Engineer: The target is a PIN domain-containing protein from Chloroflexota: MNGSIEILIDSTIMEAYRVGDKDAMRLMYRAIDGDISIGICSYSVALLWANPEFDRKSEIGFTGLLGFLKVVDFDIKIAQLAGHLLREAHSTGEETYLEKTMENAIVEAVADSLDCPVATTSDCIDGFSNIEYVRIDTVGI

The starting design is a 67-residue minibinder: SEIEEELEKLFDKMAELLKKMPKDSERTKRYIIILNHAAFGGDDEELIEVLKKVIKEVEEELEEKEQ

In silico complex, binder last:
Amino acid sequence: MNGSIEILIDSTIMEAYRVGDKDAMRLMYRAIDGDISIGICSYSVALLWANPEFDRKSEIGFTGLLGFLKVVDFDIKIAQLAGHLLREAHSTGEETYLEKTMENAIVEAVADSLDCPVATTSDCIDGFSNIEYVRIDTVGI
Amino acid sequence: SEIEEELEKLFDKMAELLKKMPKDSERTKRYIIILNHAAFGGDDEELIEVLKKVIKEVEEELEEKEQ
């Protein structure tokens, strides 16, 4: 609510909501009800709008929903940290590593800045940052 | 297309009206959920009808409050 974001989500949560995933719906309904303050990076919004399956109906639906979320701006400090995290994730050769995307790095950088956990449906979770990940089937209660 | 142009007009009108509604209103929360269901699960004509219905209901509610 009040400017303190309790959980940060990424584009995968919004897409799960769009396609009717029950846990994503329950989470978004809590945000709409004011029960939880949910943030989303502006970069994640750009990825939603960039989806080739996205149409005008999707834009209308998400624009209304975004009014109940706190959109976090992408500034130079976040950009530098995200780039650093991404570079570190890609610096190894033959080892088995979770592949880190630009969105994932940005989300982690924002979560670090806000000191809040992240909810995602992605399996792309690593331990090189101290960000707590929570699953939507347990967060939404 | 004419359908896309109508959606644009209805969307703009809805966005303006929702700014006037209190976000913690139970009716406002229900309108957002209804709008999402129509936007994600319906066709364009269905979305137009949902937008028209919601706009009419919000306008009536706002007029009642101005008395």

How does it sit on the target?

Analyst: The prediction finds no reliable placement for it. All structures and binding changes here are computed, and none is confirmed by measurement.

Engineer: One variant puts aspartate in place of the binder's Glu8, in helix 1, and leucine in place of Ala39, in helix 2. Neither has a defined contact to lose. Does the binder become less sticky?

Analyst: No, it is predicted to be far stickier, and this variant becomes the template. Leu39 rests against target Lys57 and Ile60, while Asp8 just grazes target Arg56. Leucine plausibly supplies a hydrophobic anchor that alanine is too small to offer, though the two swaps can't be credited separately.

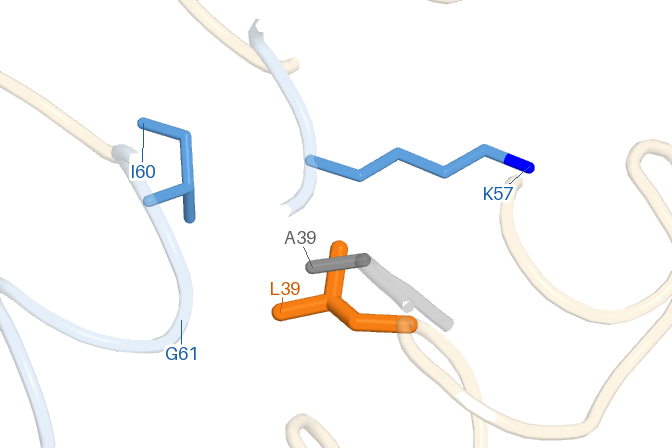
Leucine in place of Ala39 near target Lys57, Ile60 and Gly61, with the old side chain gray, the new one orange and target residues blue. In every panel, a dashed line is a polar contact in that particular model; some don't hold up in repeat predictions, and the text doesn't count them.

Engineer: The binder's Ile32, in helix 2, lies against target Phe68. Is valine in its place favourable?

Analyst: No, it is predicted to be unfavourable, so the template stays. Valine still meets Phe68, but binder Phe40 loses target Phe62. Being a carbon smaller, valine probably fills the space beside Phe68 less well.

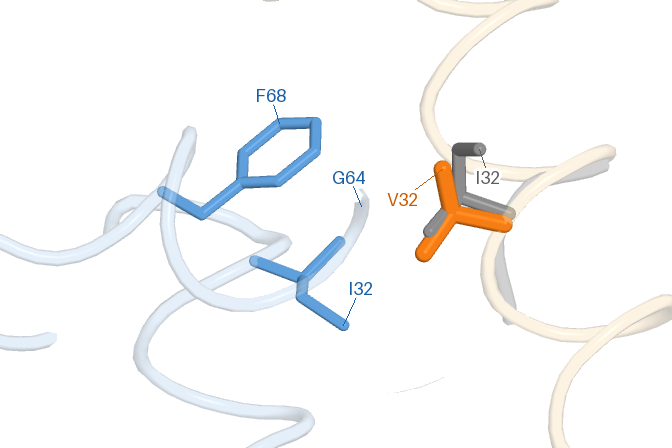
Valine in place of binder Ile32, with target Ile32, Gly64 and Phe68.

Engineer: Binder Asp12, in helix 1, forms a salt bridge with target Arg56. With glutamate there, is the variant worse than the template?

Analyst: Yes, far worse in the prediction. Glu12 only brushes Arg56, and binder Phe40 loses target Tyr17 and Gly61. The charge is the same, so the longer side chain likely puts it in the wrong spot.

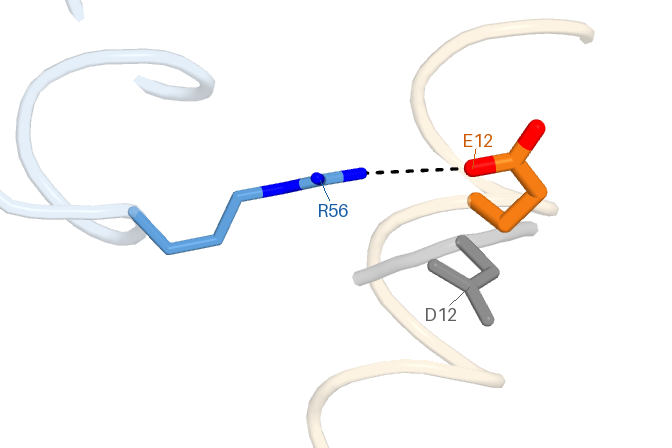
Glutamate in place of Asp12, with target Arg56.

Engineer: Lys23, in a binder loop, touches target Gly67. Is tyrosine in its place likely to hurt?

Analyst: No, it should help, by the prediction, and this is the new template. Tyr23 covers both Gly67 and target Phe68. Glycine leaves the helix surface open, which probably lets a flat ring lie close and reach the neighbouring aromatic. Elsewhere, binder Phe40 trades target Phe62 for Lys57, and binder Leu18 loses target Gly64.

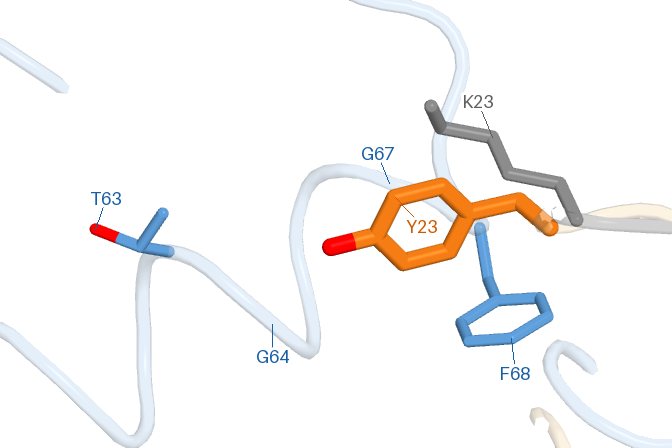
Tyrosine in place of Lys23, with target Thr63, Gly64, Gly67 and Phe68.

Engineer: In binder helix 1, Phe11 contacts target Arg56 and Ile60, and Leu18 contacts target Ile60 and Thr63. True or false: leucine in place of Phe11 with phenylalanine in place of Leu18 strengthens binding.

Analyst: False; predicted binding gets much weaker, and the template stands. Both positions keep their partners, Phe18 adds target Gly64, and binder Phe40 loses target Lys57. Those modest changes don't explain such a large drop.

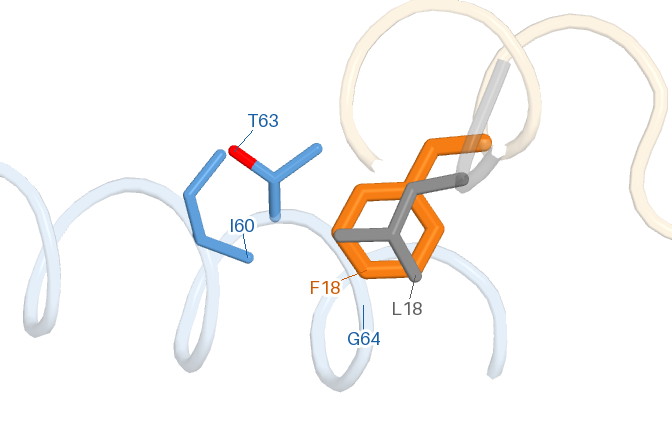
Phenylalanine in place of Leu18, with target Ile60, Thr63 and Gly64.

Engineer: Take aspartate in place of that same Phe11, with methionine in place of binder Ile32, which now contacts target Gly64 and Phe68. Should the pair go into affinity maturation?

Analyst: No; it seems to undermine predicted binding badly, leaving no dependable pose. A charge against target Ile60 could be costly, as could a floppier side chain at 32, but either swap might be responsible.

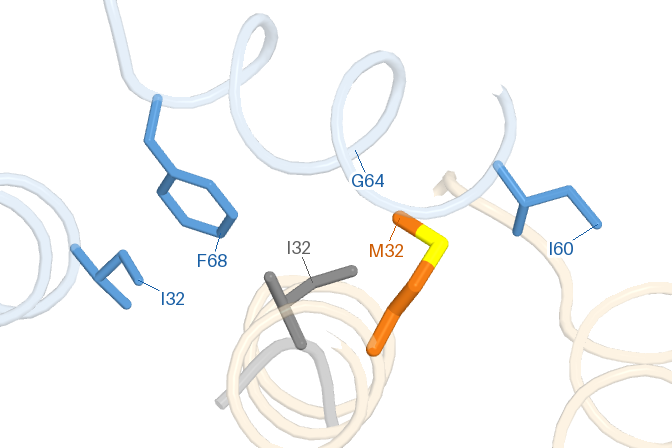
Methionine in place of binder Ile32, with target Ile32, Ile60, Gly64 and Phe68.

Engineer: What about isoleucine in place of binder Leu18, beside target Ile60 and Thr63, with tryptophan in place of Lys29, which reaches from helix 2 to target Ile32 and Phe68? Is that less sticky?

Analyst: Yes, it is modelled as far less sticky. Ile18 keeps the same partners. Trp29 touches target Ile32 and Asp33 but not Phe68, and binder His37 loses its hydrogen bond to target Tyr29. The bulky ring may displace helix 2, although isoleucine's branching could also suit helix 1 poorly.

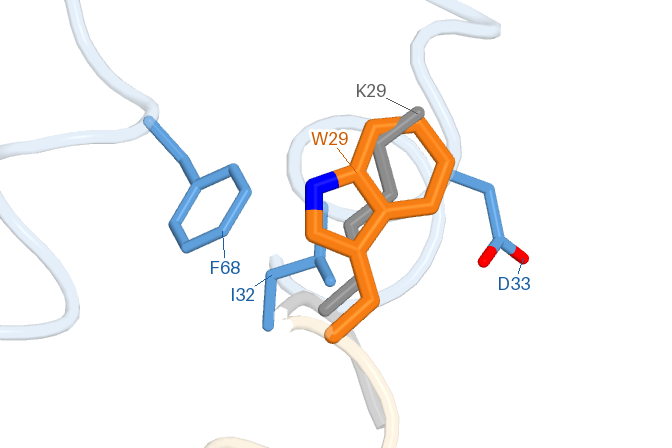
Tryptophan in place of Lys29, with target Ile32, Asp33 and Phe68.

Engineer: Is phenylalanine in place of Leu18 favourable alone, at that spot by target Ile60 and Thr63?

Analyst: It is predicted to be neutral, so the template keeps leucine. Phe18 holds both contacts and adds target Gly64. This patch apparently accepts either hydrophobic shape, and this swap alone doesn't account for the earlier drop alongside Leu11.

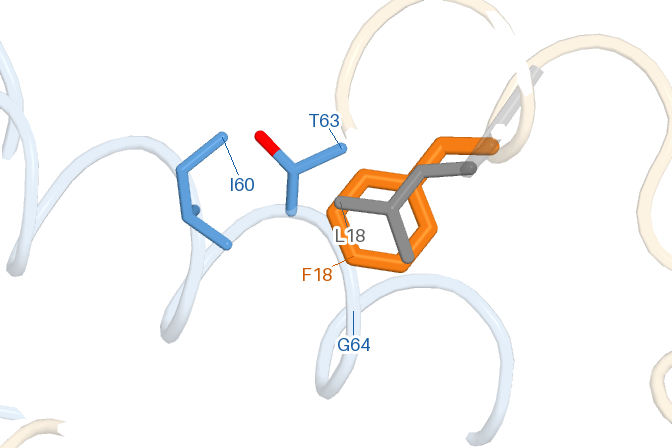
Phenylalanine in place of Leu18, with target Ile60, Thr63 and Gly64.

Engineer: Binder Tyr31, in helix 2, has no lasting target contact, and Leu47, in helix 3, leans on target Lys57. Is a variant with leucine in place of Tyr31 and alanine in place of Leu47 worse than the template?

Analyst: No, it is computed to be better and becomes the template. Leu31 has no steady partner either, and Ala47 hardly reaches Lys57. However, binder Asn36 gains a hydrogen bond to the backbone of target Gly61, and binder Phe40 leaves target Lys57 and Ser58 for Phe62. The smaller side chains may let helix 2 settle differently, though neither swap is isolated.

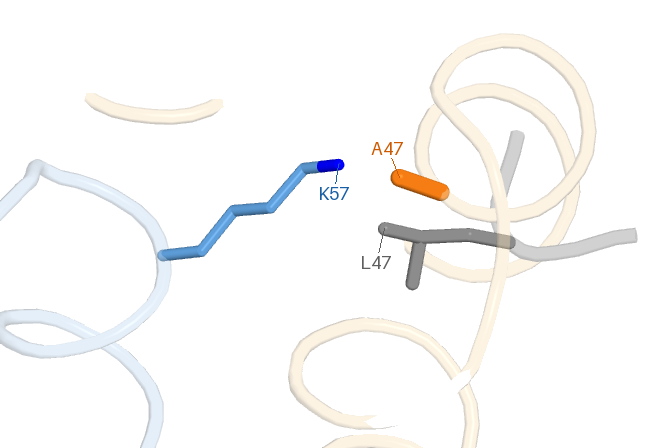
Alanine in place of Leu47, with target Lys57.

Engineer: Binder Phe11 now lies across target Arg56, Lys57 and Ile60. Is leucine in its place, alone, likely to hurt?

Analyst: No, the predicted interaction stays about the same, and Phe11 remains. Leu11 keeps those partners. Binder Leu7 picks up Lys57, and Asp8 gains a salt bridge and a backbone hydrogen bond with Arg56, without net benefit. On this template, a sizeable hydrophobe seems sufficient at 11.

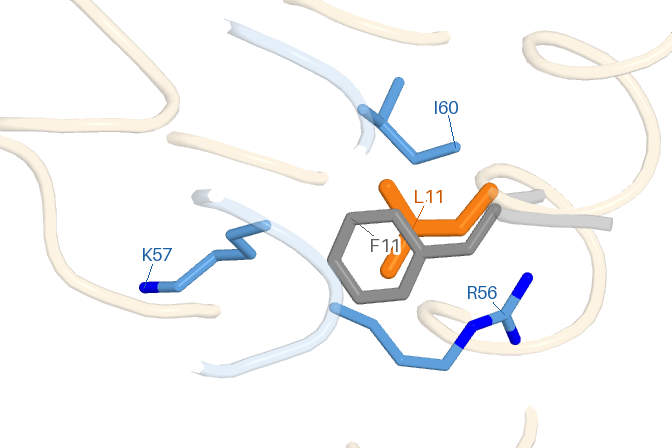
Leucine in place of Phe11, with target Arg56, Lys57 and Ile60.

Engineer: Binder Leu18 currently contacts target Ile60, Thr63 and Gly64, and Gly42, in a loop, skims target Lys57. True or false: phenylalanine in place of Leu18 with alanine in place of Gly42 strengthens binding.

Analyst: False; it is predicted to be much weaker. Both positions keep their contacts. Binder Leu39 loses Lys57, while Asp8, Phe40 and Ala47 gain target Arg56, Ser58 and Lys57 respectively. Since Phe18 is neutral on the previous template, suspicion falls on Ala42: the loop may need a backbone shape that glycine adopts more easily.

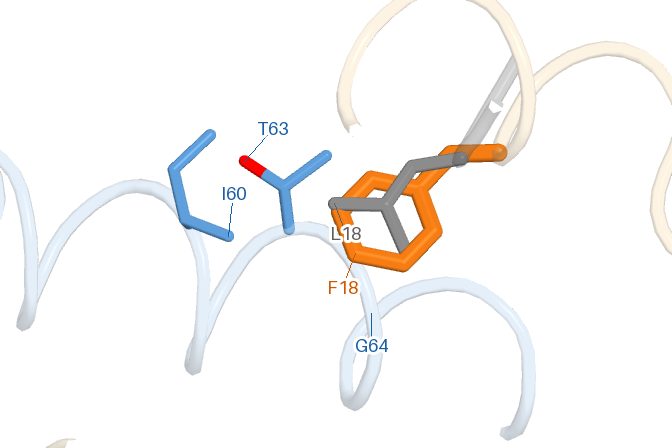
Phenylalanine in place of Leu18, with target Ile60, Thr63 and Gly64.

Engineer: Consider leucine in place of Phe11 and phenylalanine in place of Leu18 on the current template, where they flank target Ile60. Should they go into affinity maturation?

Analyst: Optional; predicted binding seems unaffected, and the template is unchanged. Both keep their partners, binder Leu7 and Asp8 gain the same contacts as with Leu11 alone, and binder Lys29 loses target Phe68. This pair fares far worse before Leu31 and Ala47 are present, so its effect evidently depends on the surrounding design.

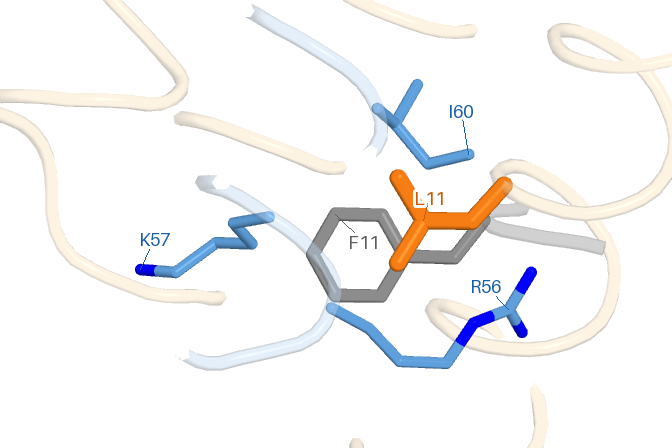
Leucine in place of Phe11, with target Arg56, Lys57 and Ile60.

Engineer: Binder Ile3, early in helix 1, has no regular target partner. With glutamine there and phenylalanine in place of Leu18, by target Ile60, Thr63 and Gly64, is the binder less sticky?

Analyst: No, it is predicted to be about equally sticky, so neither swap is kept. Gln3 also stays clear, Phe18 retains leucine's contacts, and binder Gly42 gains a backbone hydrogen bond with target Lys57. Tolerance of Phe18 here strengthens the case against Ala42.

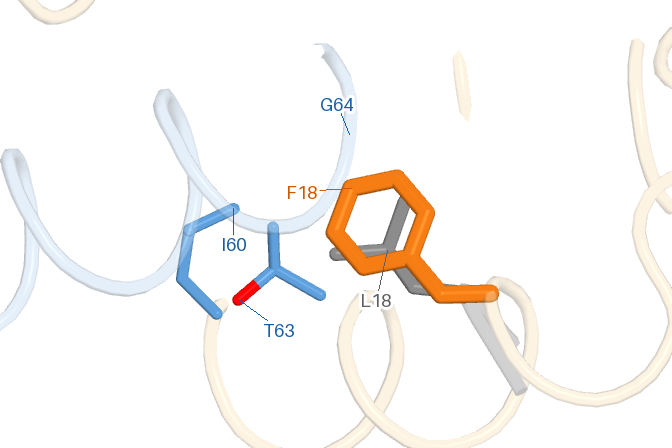
Phenylalanine in place of Leu18, with target Ile60, Thr63 and Gly64.

Engineer: Binder Asp44, in helix 3, makes a salt bridge with target Lys57. Is glutamate in its place favourable?

Analyst: No, the prediction is unfavourable. Glu44 finds no steady partner, and binder Lys29 loses its hydrogen bond to the backbone of target Asp33. As at position 12, aspartate's shorter reach seems to position the charge better.

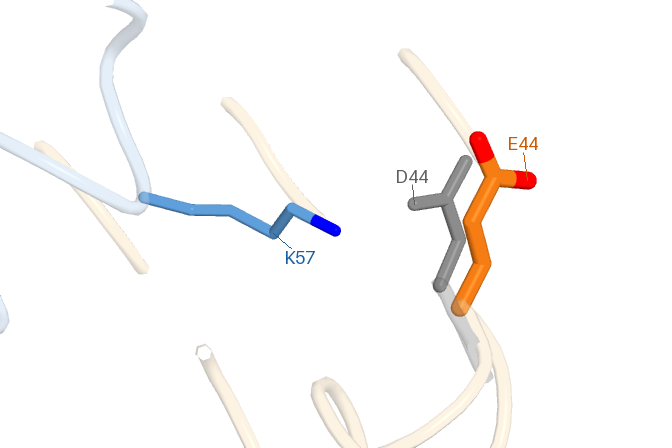
Glutamate in place of Asp44, with target Lys57.

Engineer: Binder Asn36, in helix 2, nestles against target Tyr17 and hydrogen-bonds to it and to the Gly61 backbone. Is tyrosine there, with methionine in place of Leu18 by target Ile60, Thr63 and Gly64, worse than the template?

Analyst: Yes, far worse as modelled, with no trustworthy placement left. Tyrosine probably can't fit where a small amide makes those bonds. Position 18's tolerance of phenylalanine makes Tyr36 the likelier cause, but methionine isn't cleared.

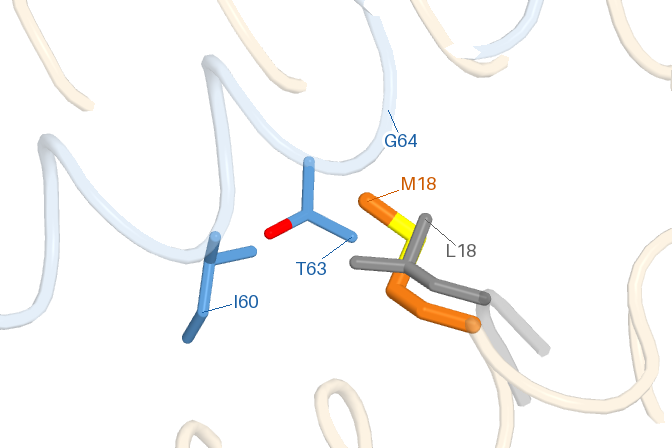
Methionine in place of Leu18, with target Ile60, Thr63 and Gly64.

Engineer: Binder Asp12 pairs with target Arg56, and Ala47 is marginally in touch with target Lys57. Is tryptophan in place of Asp12, with phenylalanine in place of Ala47, likely to hurt?

Analyst: Yes, it is expected to hurt greatly. Trp12 has no stable contact, although binder Asp8 takes up a salt bridge with Arg56. Phe47 reaches target Lys57 and Ile60, while binder Phe11 loses Lys57, Leu39 loses Ile60 and Phe40 loses target Gly61. Both the missing charge and crowding by Phe47 may contribute.

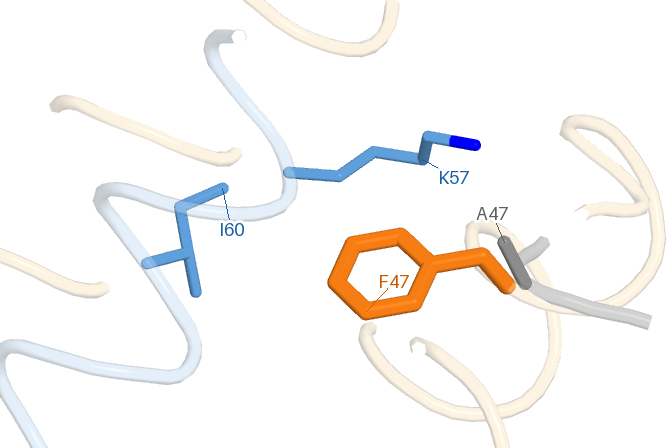
Phenylalanine in place of Ala47, with target Lys57 and Ile60.

Engineer: Binder Met14, in helix 1, sits against target Ile60. True or false: phenylalanine in its place strengthens binding.

Analyst: False; computed binding gets much weaker. Phe14 contacts Ile60 and adds target Gly64, but binder Ile32 loses Gly64, Phe11 shifts from target Lys57 to Thr63, and Asp8 replaces Asp12 at target Arg56. The rigid ring probably dislodges neighbours that flexible methionine accommodates.

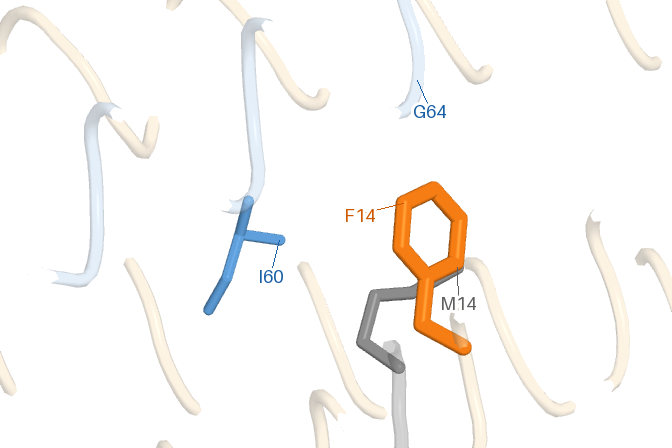
Phenylalanine in place of Met14, with target Ile60 and Gly64.

Engineer: Which design comes out best overall?

Analyst: The template carrying Asp8, Tyr23, Leu31, Leu39 and Ala47. It is predicted to bind far better than the start, with a confidently modelled interface: SEIEEELDKLFDKMAELLKKMPYDSERTKRLIIILNHALFGGDDEEAIEVLKKVIKEVEEELEEKEQ

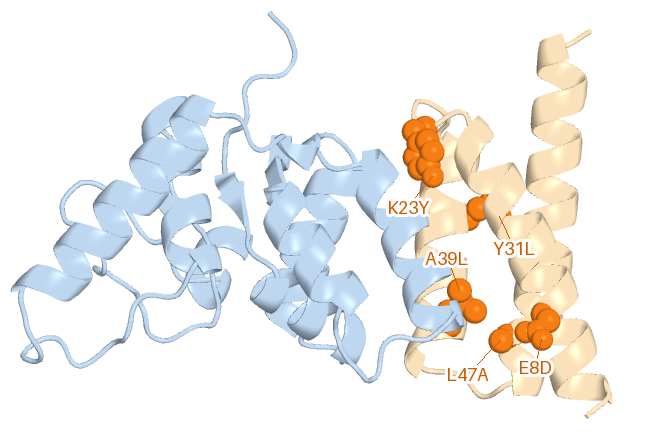
The whole final complex, with the target pale blue, the binder pale orange and side chains that differ from the start as orange spheres.

Engineer: What does this target want from a binder?

Analyst: The predictions favor closely fitted hydrophobic cover along the target helix running from Arg56 to Phe68. Around its Ile60, that means binder Met14 and Leu39, with phenylalanine or leucine at 11 and 18 on this template. Binder Ile32 and Tyr23 cover target Gly64, Gly67 and Phe68, while Phe40 rests among target Tyr17, Arg18, Gly61 and Phe62. Binder Ile33 meets target Tyr29 and Ile32.

For polar contacts, they favor short acids, with binder Asp12 facing target Arg56 and Asp44 facing Lys57. The design's hydrogen bonds run from binder Asn36 to target Tyr17 and Gly61, from His37 to target Tyr29, and from Lys29 to the target's Asp33 backbone.

They disfavor lengthening either aspartate, shrinking binder Ile32 or putting phenylalanine at 14. On the less certain evidence of paired swaps, they also disfavor aspartate at 11, replacing Gly42, and large rings at 12, 29, 36 or 47. Added contacts bring little predicted benefit when they displace the ones already there.